# Fitting an antibody Fv to a DUF2917 family protein

The chemical problem at this site is that greasy and charged groups sit side by side. The target, a DUF2917 family protein from Betaproteobacteria, offers methionine, leucine and isoleucine on its strands, with arginines and acidic residues close by. A binder has to cover the hydrophobic surface while accommodating charges of both signs.

Target sequence: MSTCREMTLRDGEILSLSHARGREITVLAGRLWITEEASNDDVWLEAGQHANLSGDGLAVIESVGASCVEIH

Starting Fv: VH: DVQLKQSGSSLVQPSQSLSVTCTVSGFSLSEYSVHWVRQSPGKGLEWLGVIWTEDAVTYNAAFISRLSITKDNSKSQVFFKMNSLQARDTAIYYCARLGDLLIEPDEKDYWGQGTSVTVSS VL: DIQVTQTPSSLSASLGGKVTITCKTSQDVDYYLAWYQHKPGKGPRLLIHYTSILQPGIPSRFSGSGSGRDYSFSISNLEPEDIATYYCLQDGYLRTFGGGTKLEIK

Co-folded model of the target and the binder:
Amino acid sequence: MSTCREMTLRDGEILSLSHARGREITVLAGRLWITEEASNDDVWLEAGQHANLSGDGLAVIESVGASCVEIH
Amino acid sequence: DVQLKQSGSSLVQPSQSLSVTCTVSGFSLSEYSVHWVRQSPGKGLEWLGVIWTEDAVTYNAAFISRLSITKDNSKSQVFFKMNSLQARDTAIYYCARLGDLLIEPDEKDYWGQGTSVTVSS
Amino acid sequence: DIQVTQTPSSLSASLGGKVTITCKTSQDVDYYLAWYQHKPGKGPRLLIHYTSILQPGIPSRFSGSGSGRDYSFSISNLEPEDIATYYCLQDGYLRTFGGGTKLEIK
């Protein structure tokens, strides 16, 4: 198994990310559920997928199962 | 040499805020996350949260409404702020660079010296 | 939230003896369980992670085992420097410490 040198999240771990606009979230392993302040839609990411955040406020990122995540 | 140095002990009045600064050396906050843990007489050790290299934060759910962890990579500093302290918050507060078995199986923990906080009127 | 029950809360044992501490979790933590030593005036010290893997520099008289929801930590051949409070930490979910075990050596 490759070593996750970025962020290793536990099942149900919730990340709070302020000032999220312009950041990119990539899932290297596992699944994420992302909501942004003032966003109408949830975003689900599977391994190998990414999303670009566009809101100026808080992004909340929930790990579904264990995950390995990269944020740029 | 990896070191985490914390701001000194404080006496806090009930309902006031605690601020602790953790200054790190020997490693970069852009490469390692920093955890916060406290030790209290009533509950022993409690994990409070982590600030990741990407500036995202995971908080212990019991503290999320009154805890804020931020950092300044250029100053090598992590900032811990907890609001609305009560007597049960009397504890020694630690910042730490904790090992992660998924990154390096034999990676060592590094702990700050602790900041003793007493909440009394 | 996951509950971690650590027993016993205190122990008294003789030099050269062996003690065993148990942690039970409310959910399967899939071996993500660590053991820490904490002495007054010092920061906590990680002894064992992932159930049974000793940290570098930790003597082999410290050991851990378990699976699922049931985990054990043992110290054999007790020495005076082992006087401390010991904690388990589960890391399969949001991190939760056990309540701690104070070890005295008589």

HC and LC mark the binder's heavy and light chains, each numbered sequentially rather than by an antibody scheme. Every structure and binding outcome here is computed, not measured.

At the start, CDR-H2 covers target Met7, Leu9, Leu15 and Ile71, while CDR-L3 meets target Arg10 and Asp11. Each mutant is built on the working design, meaning the best one so far, and compared with it.

## CDR-L3 and CDR-H2 at the charged margins

Predicted binding after changing LC tyrosine 93 to aspartate is far worse than that of the working design. The CDR-L3 tyrosine rests against target Asp11, and the mutant has no reliable pose. Trading that ring for a carboxylate beside another carboxylate plausibly costs packing and adds repulsion.

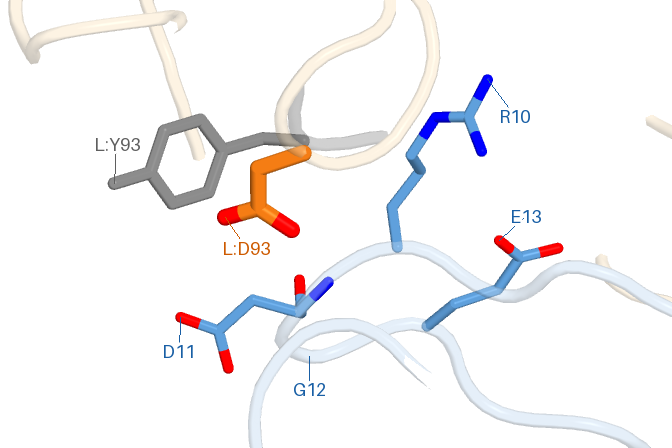
LC tyrosine 93 to aspartate, overlaid on the earlier pose near target Arg10 and Asp11, with the old side chain gray, the new one orange and target residues blue. Each close-up shows one of several predicted models, with close polar atoms joined by dashes; the discussion ignores those that don't recur across predictions.

As for HC glutamate 54 to tyrosine, the binder ends up with much weaker predicted binding. This CDR-H2 glutamate sits near the like charge of target Glu6, but it also lies against Met7 and Ile71, and its backbone hydrogen bonds to Arg23. The mutant finds no convincing placement, so the ring may be too bulky here.

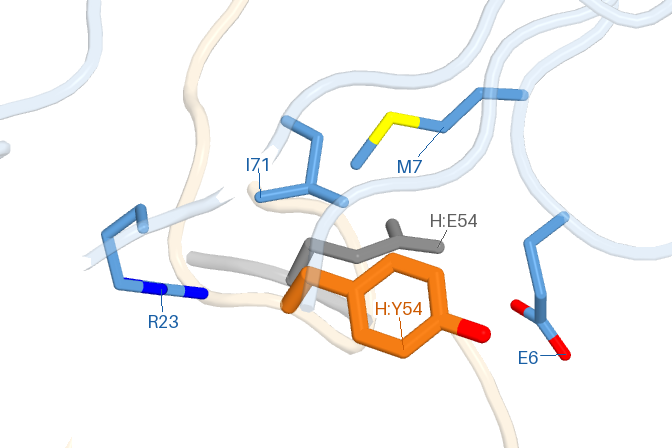
HC tyrosine 54 in place of glutamate, with target Glu6, Met7, Arg23 and Ile71.

If I had to sum up HC glutamate 54 to aspartate, the prediction is far worse. The binding mode becomes uncertain. Aspartate keeps the negative charge but is a methylene shorter, which suggests that reaching target Met7 and Ile71 matters.

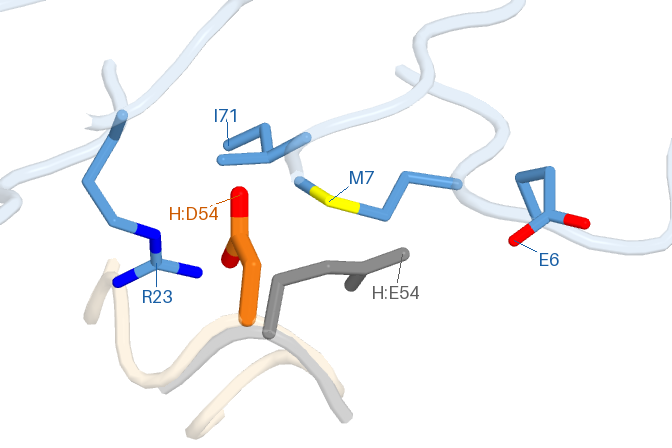
HC glutamate 54 to aspartate, overlaid on the earlier pose beside target Glu6, Met7 and Ile71.

In silico, the affinity of the LC aspartate 91 to glutamate mutant declines sharply. In CDR-L3, Asp91 forms a salt bridge with target Arg10 and hydrogen bonds to it through the backbone. Glutamate preserves the charge yet yields no dependable pose, so its extra length probably fits poorly.

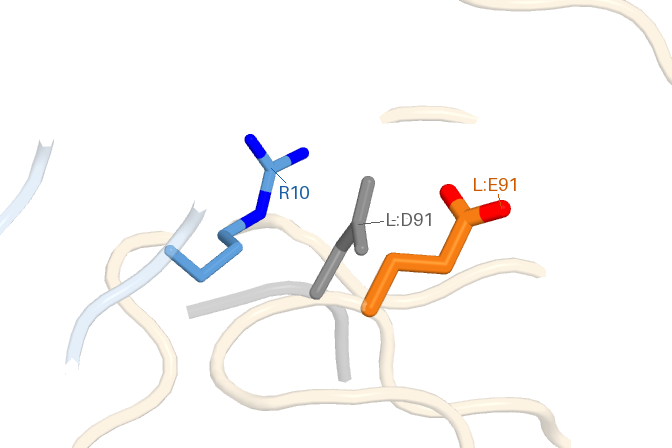
LC aspartate 91 to glutamate beside target Arg10.

Modelled binding after LC aspartate 91 to tryptophan falls far below that of the working design. The carboxylate facing target Arg10 gives way to a large indole, and the complex cannot be placed with confidence. Both replacements at this position suggest limited room.

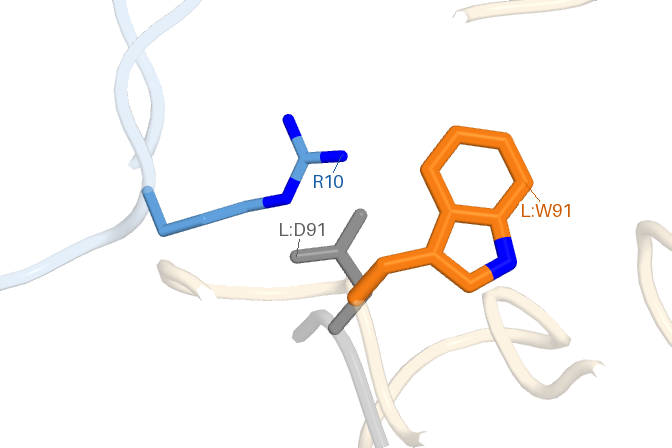
LC aspartate 91 to tryptophan, overlaid on the earlier pose at target Arg10.

With LC tyrosine 93 to phenylalanine, the binder is predicted to bind worse. The ring that meets target Asp11 remains, but the pose is uncertain. Only the hydroxyl is gone, so it seems to contribute, although the starting contacts show no hydrogen bond from it.

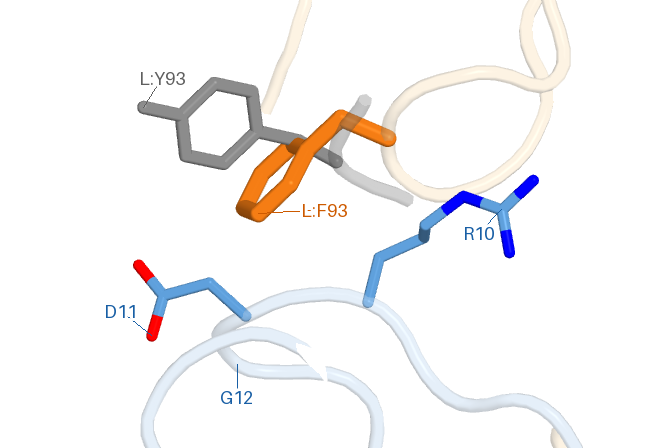
LC tyrosine 93 to phenylalanine near target Arg10, Asp11 and Gly12.

## CDR-L2 and the loops around the target strands

In a word, the prediction for LC threonine 51 to alanine is better. Neither residue makes steady contact with the target from this CDR-L2 position, so the contacts do not explain the gain. LC Ala51 joins the working design.

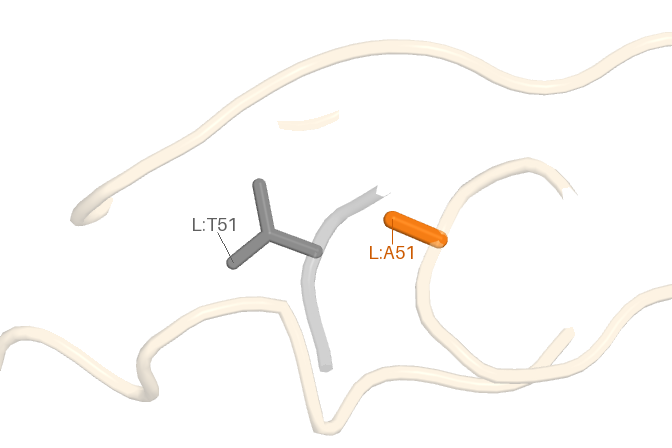
LC threonine 51 to alanine, with no target residue close enough to draw.

The computed affinity of the LC arginine 95 to alanine mutant drops steeply. This CDR-L3 arginine lies near target Arg10, an apparently unfavorable pairing, yet removing it leaves no trustworthy pose. Relieving repulsion is seemingly not enough when only a methyl group fills the space.

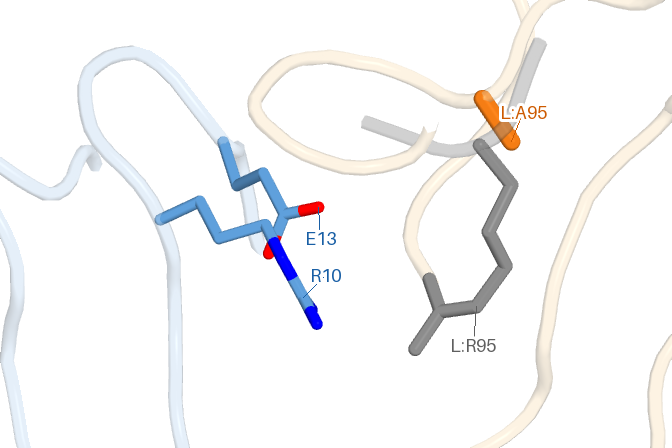
LC arginine 95 to alanine near target Arg10 and Glu13.

Predicted binding after combining HC threonine 58 to isoleucine, HC tyrosine 59 to phenylalanine, HC isoleucine 103 to glycine and LC tyrosine 93 to glutamine is far worse. Beforehand, HC Thr58 packs against and hydrogen bonds to target Glu13, and HC Ile103 leans on target Arg5. HC Tyr59 and LC Tyr93 only graze target Ser16 and Arg10, respectively. The mutant has no clear pose. Losing the threonine hydroxyl and the isoleucine side chain could both hurt, but no single replacement can be blamed.

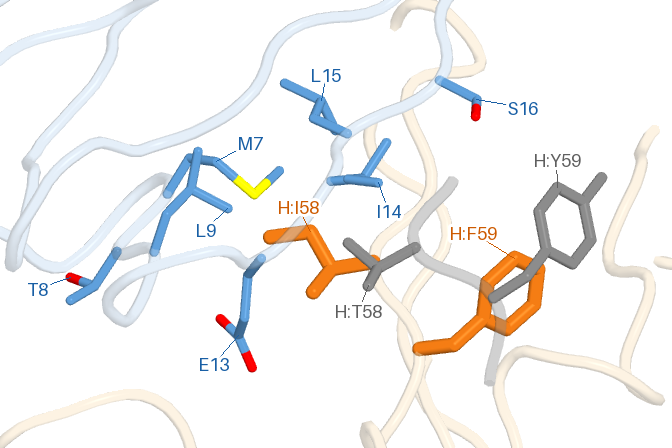
HC threonine 58 to isoleucine and tyrosine 59 to phenylalanine along target Glu13, Ile14, Leu15 and Ser16.

As for HC tyrosine 59 to tryptophan, modelled binding ends up worse. Either ring just brushes target Ser16 from CDR-H2. Elsewhere, HC Thr58 gains a hydrogen bond to the backbone of target Ile14, and LC Arg95 gains a salt bridge with target Glu13. Those additions leave the decline unexplained.

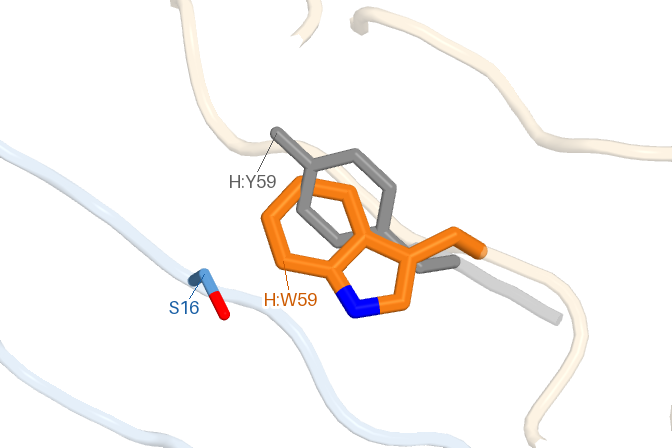
HC tyrosine 59 to tryptophan beside target Ser16.

My summary of LC tyrosine 93 to tryptophan is far worse, as predicted binding goes. The tyrosine now only skims target Arg10, yet the tryptophan mutant has no settled pose. Since phenylalanine also loses ground, I infer that tyrosine's particular shape and polarity matter more than aromaticity alone.

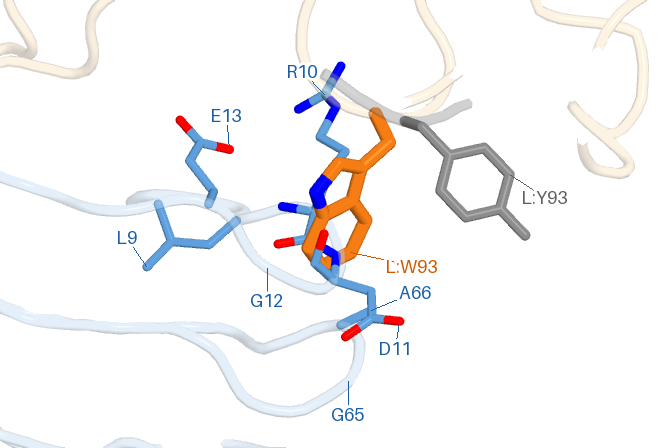
LC tyrosine 93 to tryptophan, overlaid on the earlier pose near target Arg10, Asp11 and Gly12.

In silico, the mutant carrying HC valine 57 to isoleucine, HC isoleucine 103 to aspartate, LC tyrosine 93 to phenylalanine and LC arginine 95 to tyrosine loses a great deal of affinity. The Fv docks differently. HC position 57 loses its backbone pairing with target Ser16, and HC position 103 leaves target Arg5. The LC positions move away from target Arg10: Phe93 lands on target Met7, Leu15, Leu17 and Ile71, and Tyr95 on target Ser18. Covering the hydrophobic patch apparently does not make up for the lost arrangement.

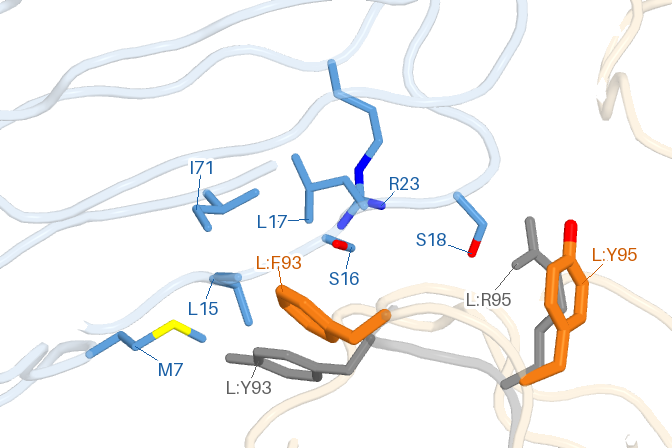
LC tyrosine 93 to phenylalanine and arginine 95 to tyrosine, with the old binder overlaid on the new pose near target Met7, Leu15, Leu17, Ser18 and Ile71.

## CDR-H3, CDR-L3 and the hydrophobic patch

Expected binding after HC leucine 102 to asparagine is worse than that of the working design. The CDR-H3 leucine has only slight contact with target Thr3, and asparagine is similarly marginal against Thr8 and Arg10. HC Thr58 again picks up the hydrogen bond to the target Ile14 backbone. A nonpolar side chain may suit this spot, but the contacts say little.

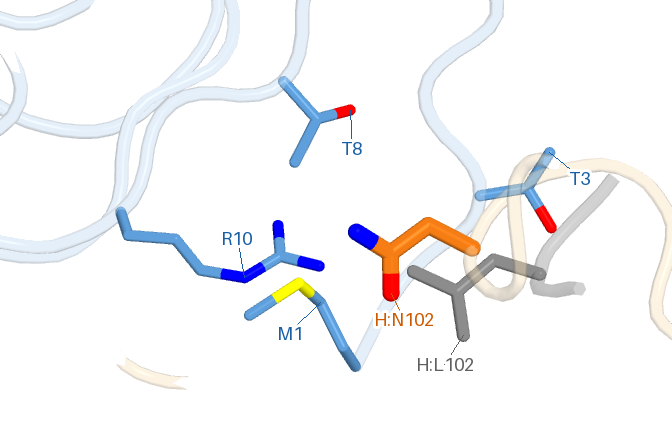
HC leucine 102 to asparagine near target Thr3, Thr8 and Arg10.

With LC leucine 94 to valine, the binder comes out binding better in the prediction. Both side chains rest against target Glu13, so no new contact accounts for it. The shorter, beta-branched valine may fit more neatly or steady CDR-L3. LC Val94 is carried forward.

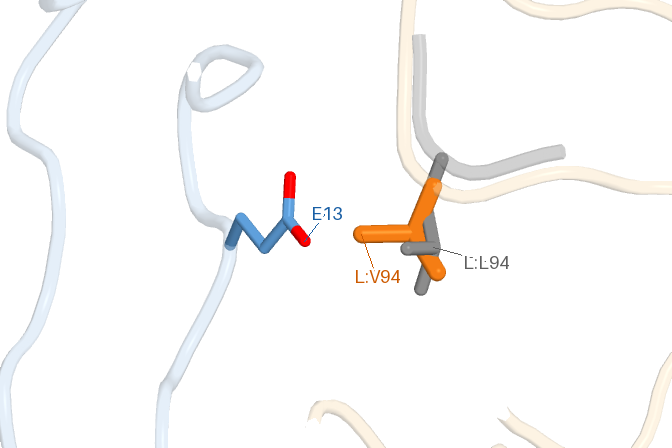
LC leucine 94 to valine against target Glu13.

For HC threonine 58 to tryptophan, the computed verdict is far worse. Threonine offers target Glu13 both close packing and a hydrogen bond, whereas the mutant has no credible pose. An indole is probably too large to reproduce that arrangement.

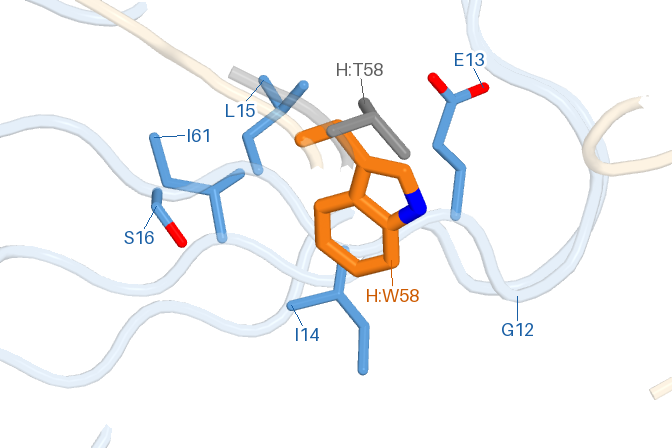
HC threonine 58 to tryptophan, overlaid on the earlier pose beside target Glu13, Ile14 and Leu15.

The modelled affinity of the HC alanine 56 to proline mutant improves over the working design. Alanine touches target Leu15 and Leu17, and proline extends that contact to Met7 and Ile71. Next door, HC Asp55 gains a salt bridge with target Arg23. The compact ring likely fills the hydrophobic patch while restraining CDR-H2. HC Pro56 stays.

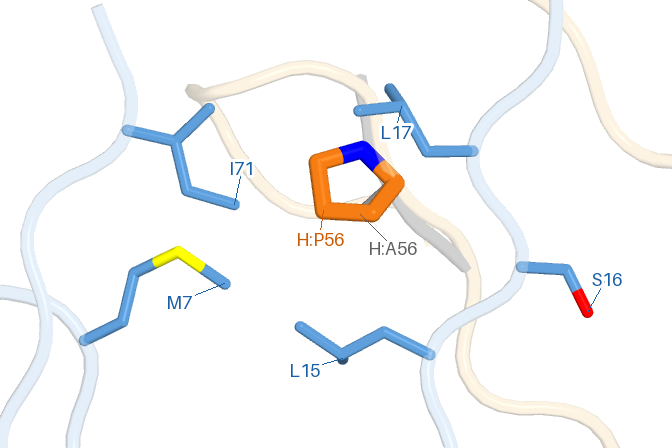
HC alanine 56 to proline among target Met7, Leu15, Leu17 and Ile71.

Predicted binding after HC glutamate 54 to aspartate, HC proline 56 to histidine, HC isoleucine 103 to histidine and LC glycine 92 to proline is far below that of the working design. The pose is unresolved. HC Glu54 and Pro56 both cover target Met7 and Ile71 beforehand, while HC Ile103 and LC Gly92 lightly touch target Arg5 and Arg10, respectively. The aspartate replacement is costly alone in the starting design and may contribute here, but the others cannot be judged separately.

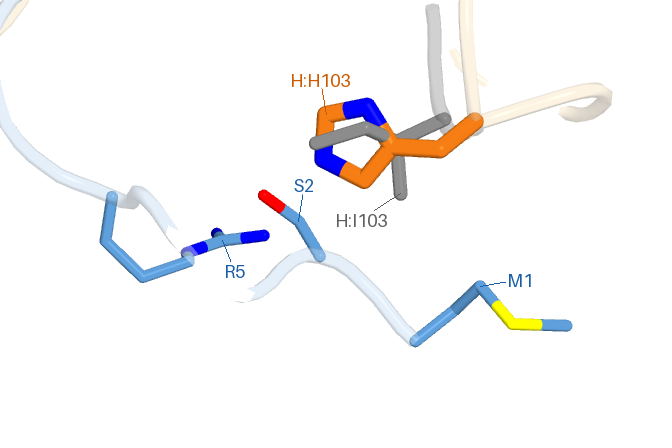
HC isoleucine 103 to histidine, overlaid on the earlier pose near target Met1, Ser2 and Arg5.

As for HC serine 30 to threonine, HC tryptophan 52 to tyrosine, HC glutamate 54 to glutamine and LC arginine 95 to glutamate together, the binder ends up with better predicted binding. HC Tyr52 keeps tryptophan's packing on target Met7, Leu9 and Leu15 and adds a hydrogen bond to Glu13. HC Gln54 retains glutamate's length, packing and backbone bond to target Arg23, and adds a hydrogen bond to the target Ile71 backbone. LC Glu95 turns a like-charge pairing with target Arg10 into a salt bridge. HC position 30, in CDR-H1, remains out of steady contact.

Elsewhere, HC Thr58 bonds to the target Ile14 backbone, and the LC Tyr93 backbone bonds to target Arg10. LC Asp91 loses its salt bridge with that arginine, and HC Leu102 loses packing that it has on target Thr8 in the working design. All four replacements are kept, though none can take individual credit.

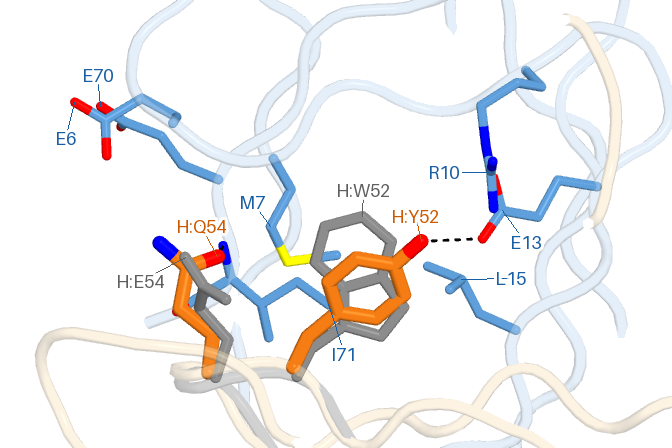
HC tryptophan 52 to tyrosine and glutamate 54 to glutamine near target Met7, Glu13, Leu15 and Ile71.

## What this target wants from a binder

That last mutant is the best overall, with a confidently modelled interface and far better predicted binding than the start. It carries HC Thr30, Tyr52, Gln54 and Pro56, and LC Ala51, Val94 and Glu95.

Final Fv: VH: DVQLKQSGSSLVQPSQSLSVTCTVSGFSLTEYSVHWVRQSPGKGLEWLGVIYTQDPVTYNAAFISRLSITKDNSKSQVFFKMNSLQARDTAIYYCARLGDLLIEPDEKDYWGQGTSVTVSS VL: DIQVTQTPSSLSASLGGKVTITCKTSQDVDYYLAWYQHKPGKGPRLLIHYASILQPGIPSRFSGSGSGRDYSFSISNLEPEDIATYYCLQDGYVETFGGGTKLEIK

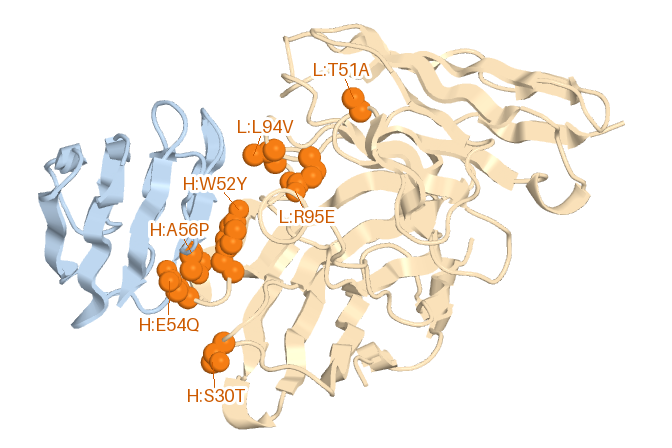
The final complex, with the target pale blue, the binder pale orange and side chains that differ from the start as orange spheres.

The predictions favor an interface carried by CDR-H2. Target Met7, Leu9, Leu15, Leu17 and Ile71 are covered by an aromatic ring at HC 52, a long, slender polar side chain at HC 54 and a compact proline at HC 56. Around them, HC Asp55 pairs with target Arg23, the HC Val57 backbone with target Ser16, and the small, hydroxyl-bearing HC Thr58 with target Glu13 and Ile14. HC Ile103 adds nonpolar contact with target Arg5.

On the light chain, the models favor tyrosine at LC 93 by target Arg10 and Asp11, and valine at LC 94 against target Glu13. Glutamate at LC 95 complements target Arg10, although its support, like that for HC Tyr52 and Gln54, comes only from a combined mutant.

The predictions argue against tryptophan at HC 58 or 59, tyrosine or aspartate at HC 54, and asparagine at HC 102. They also disfavor enlarging LC Asp91, replacing LC Tyr93 and trimming LC 95 to alanine. Keeping a charge or a ring is no guarantee here, because length and shape appear to count as well.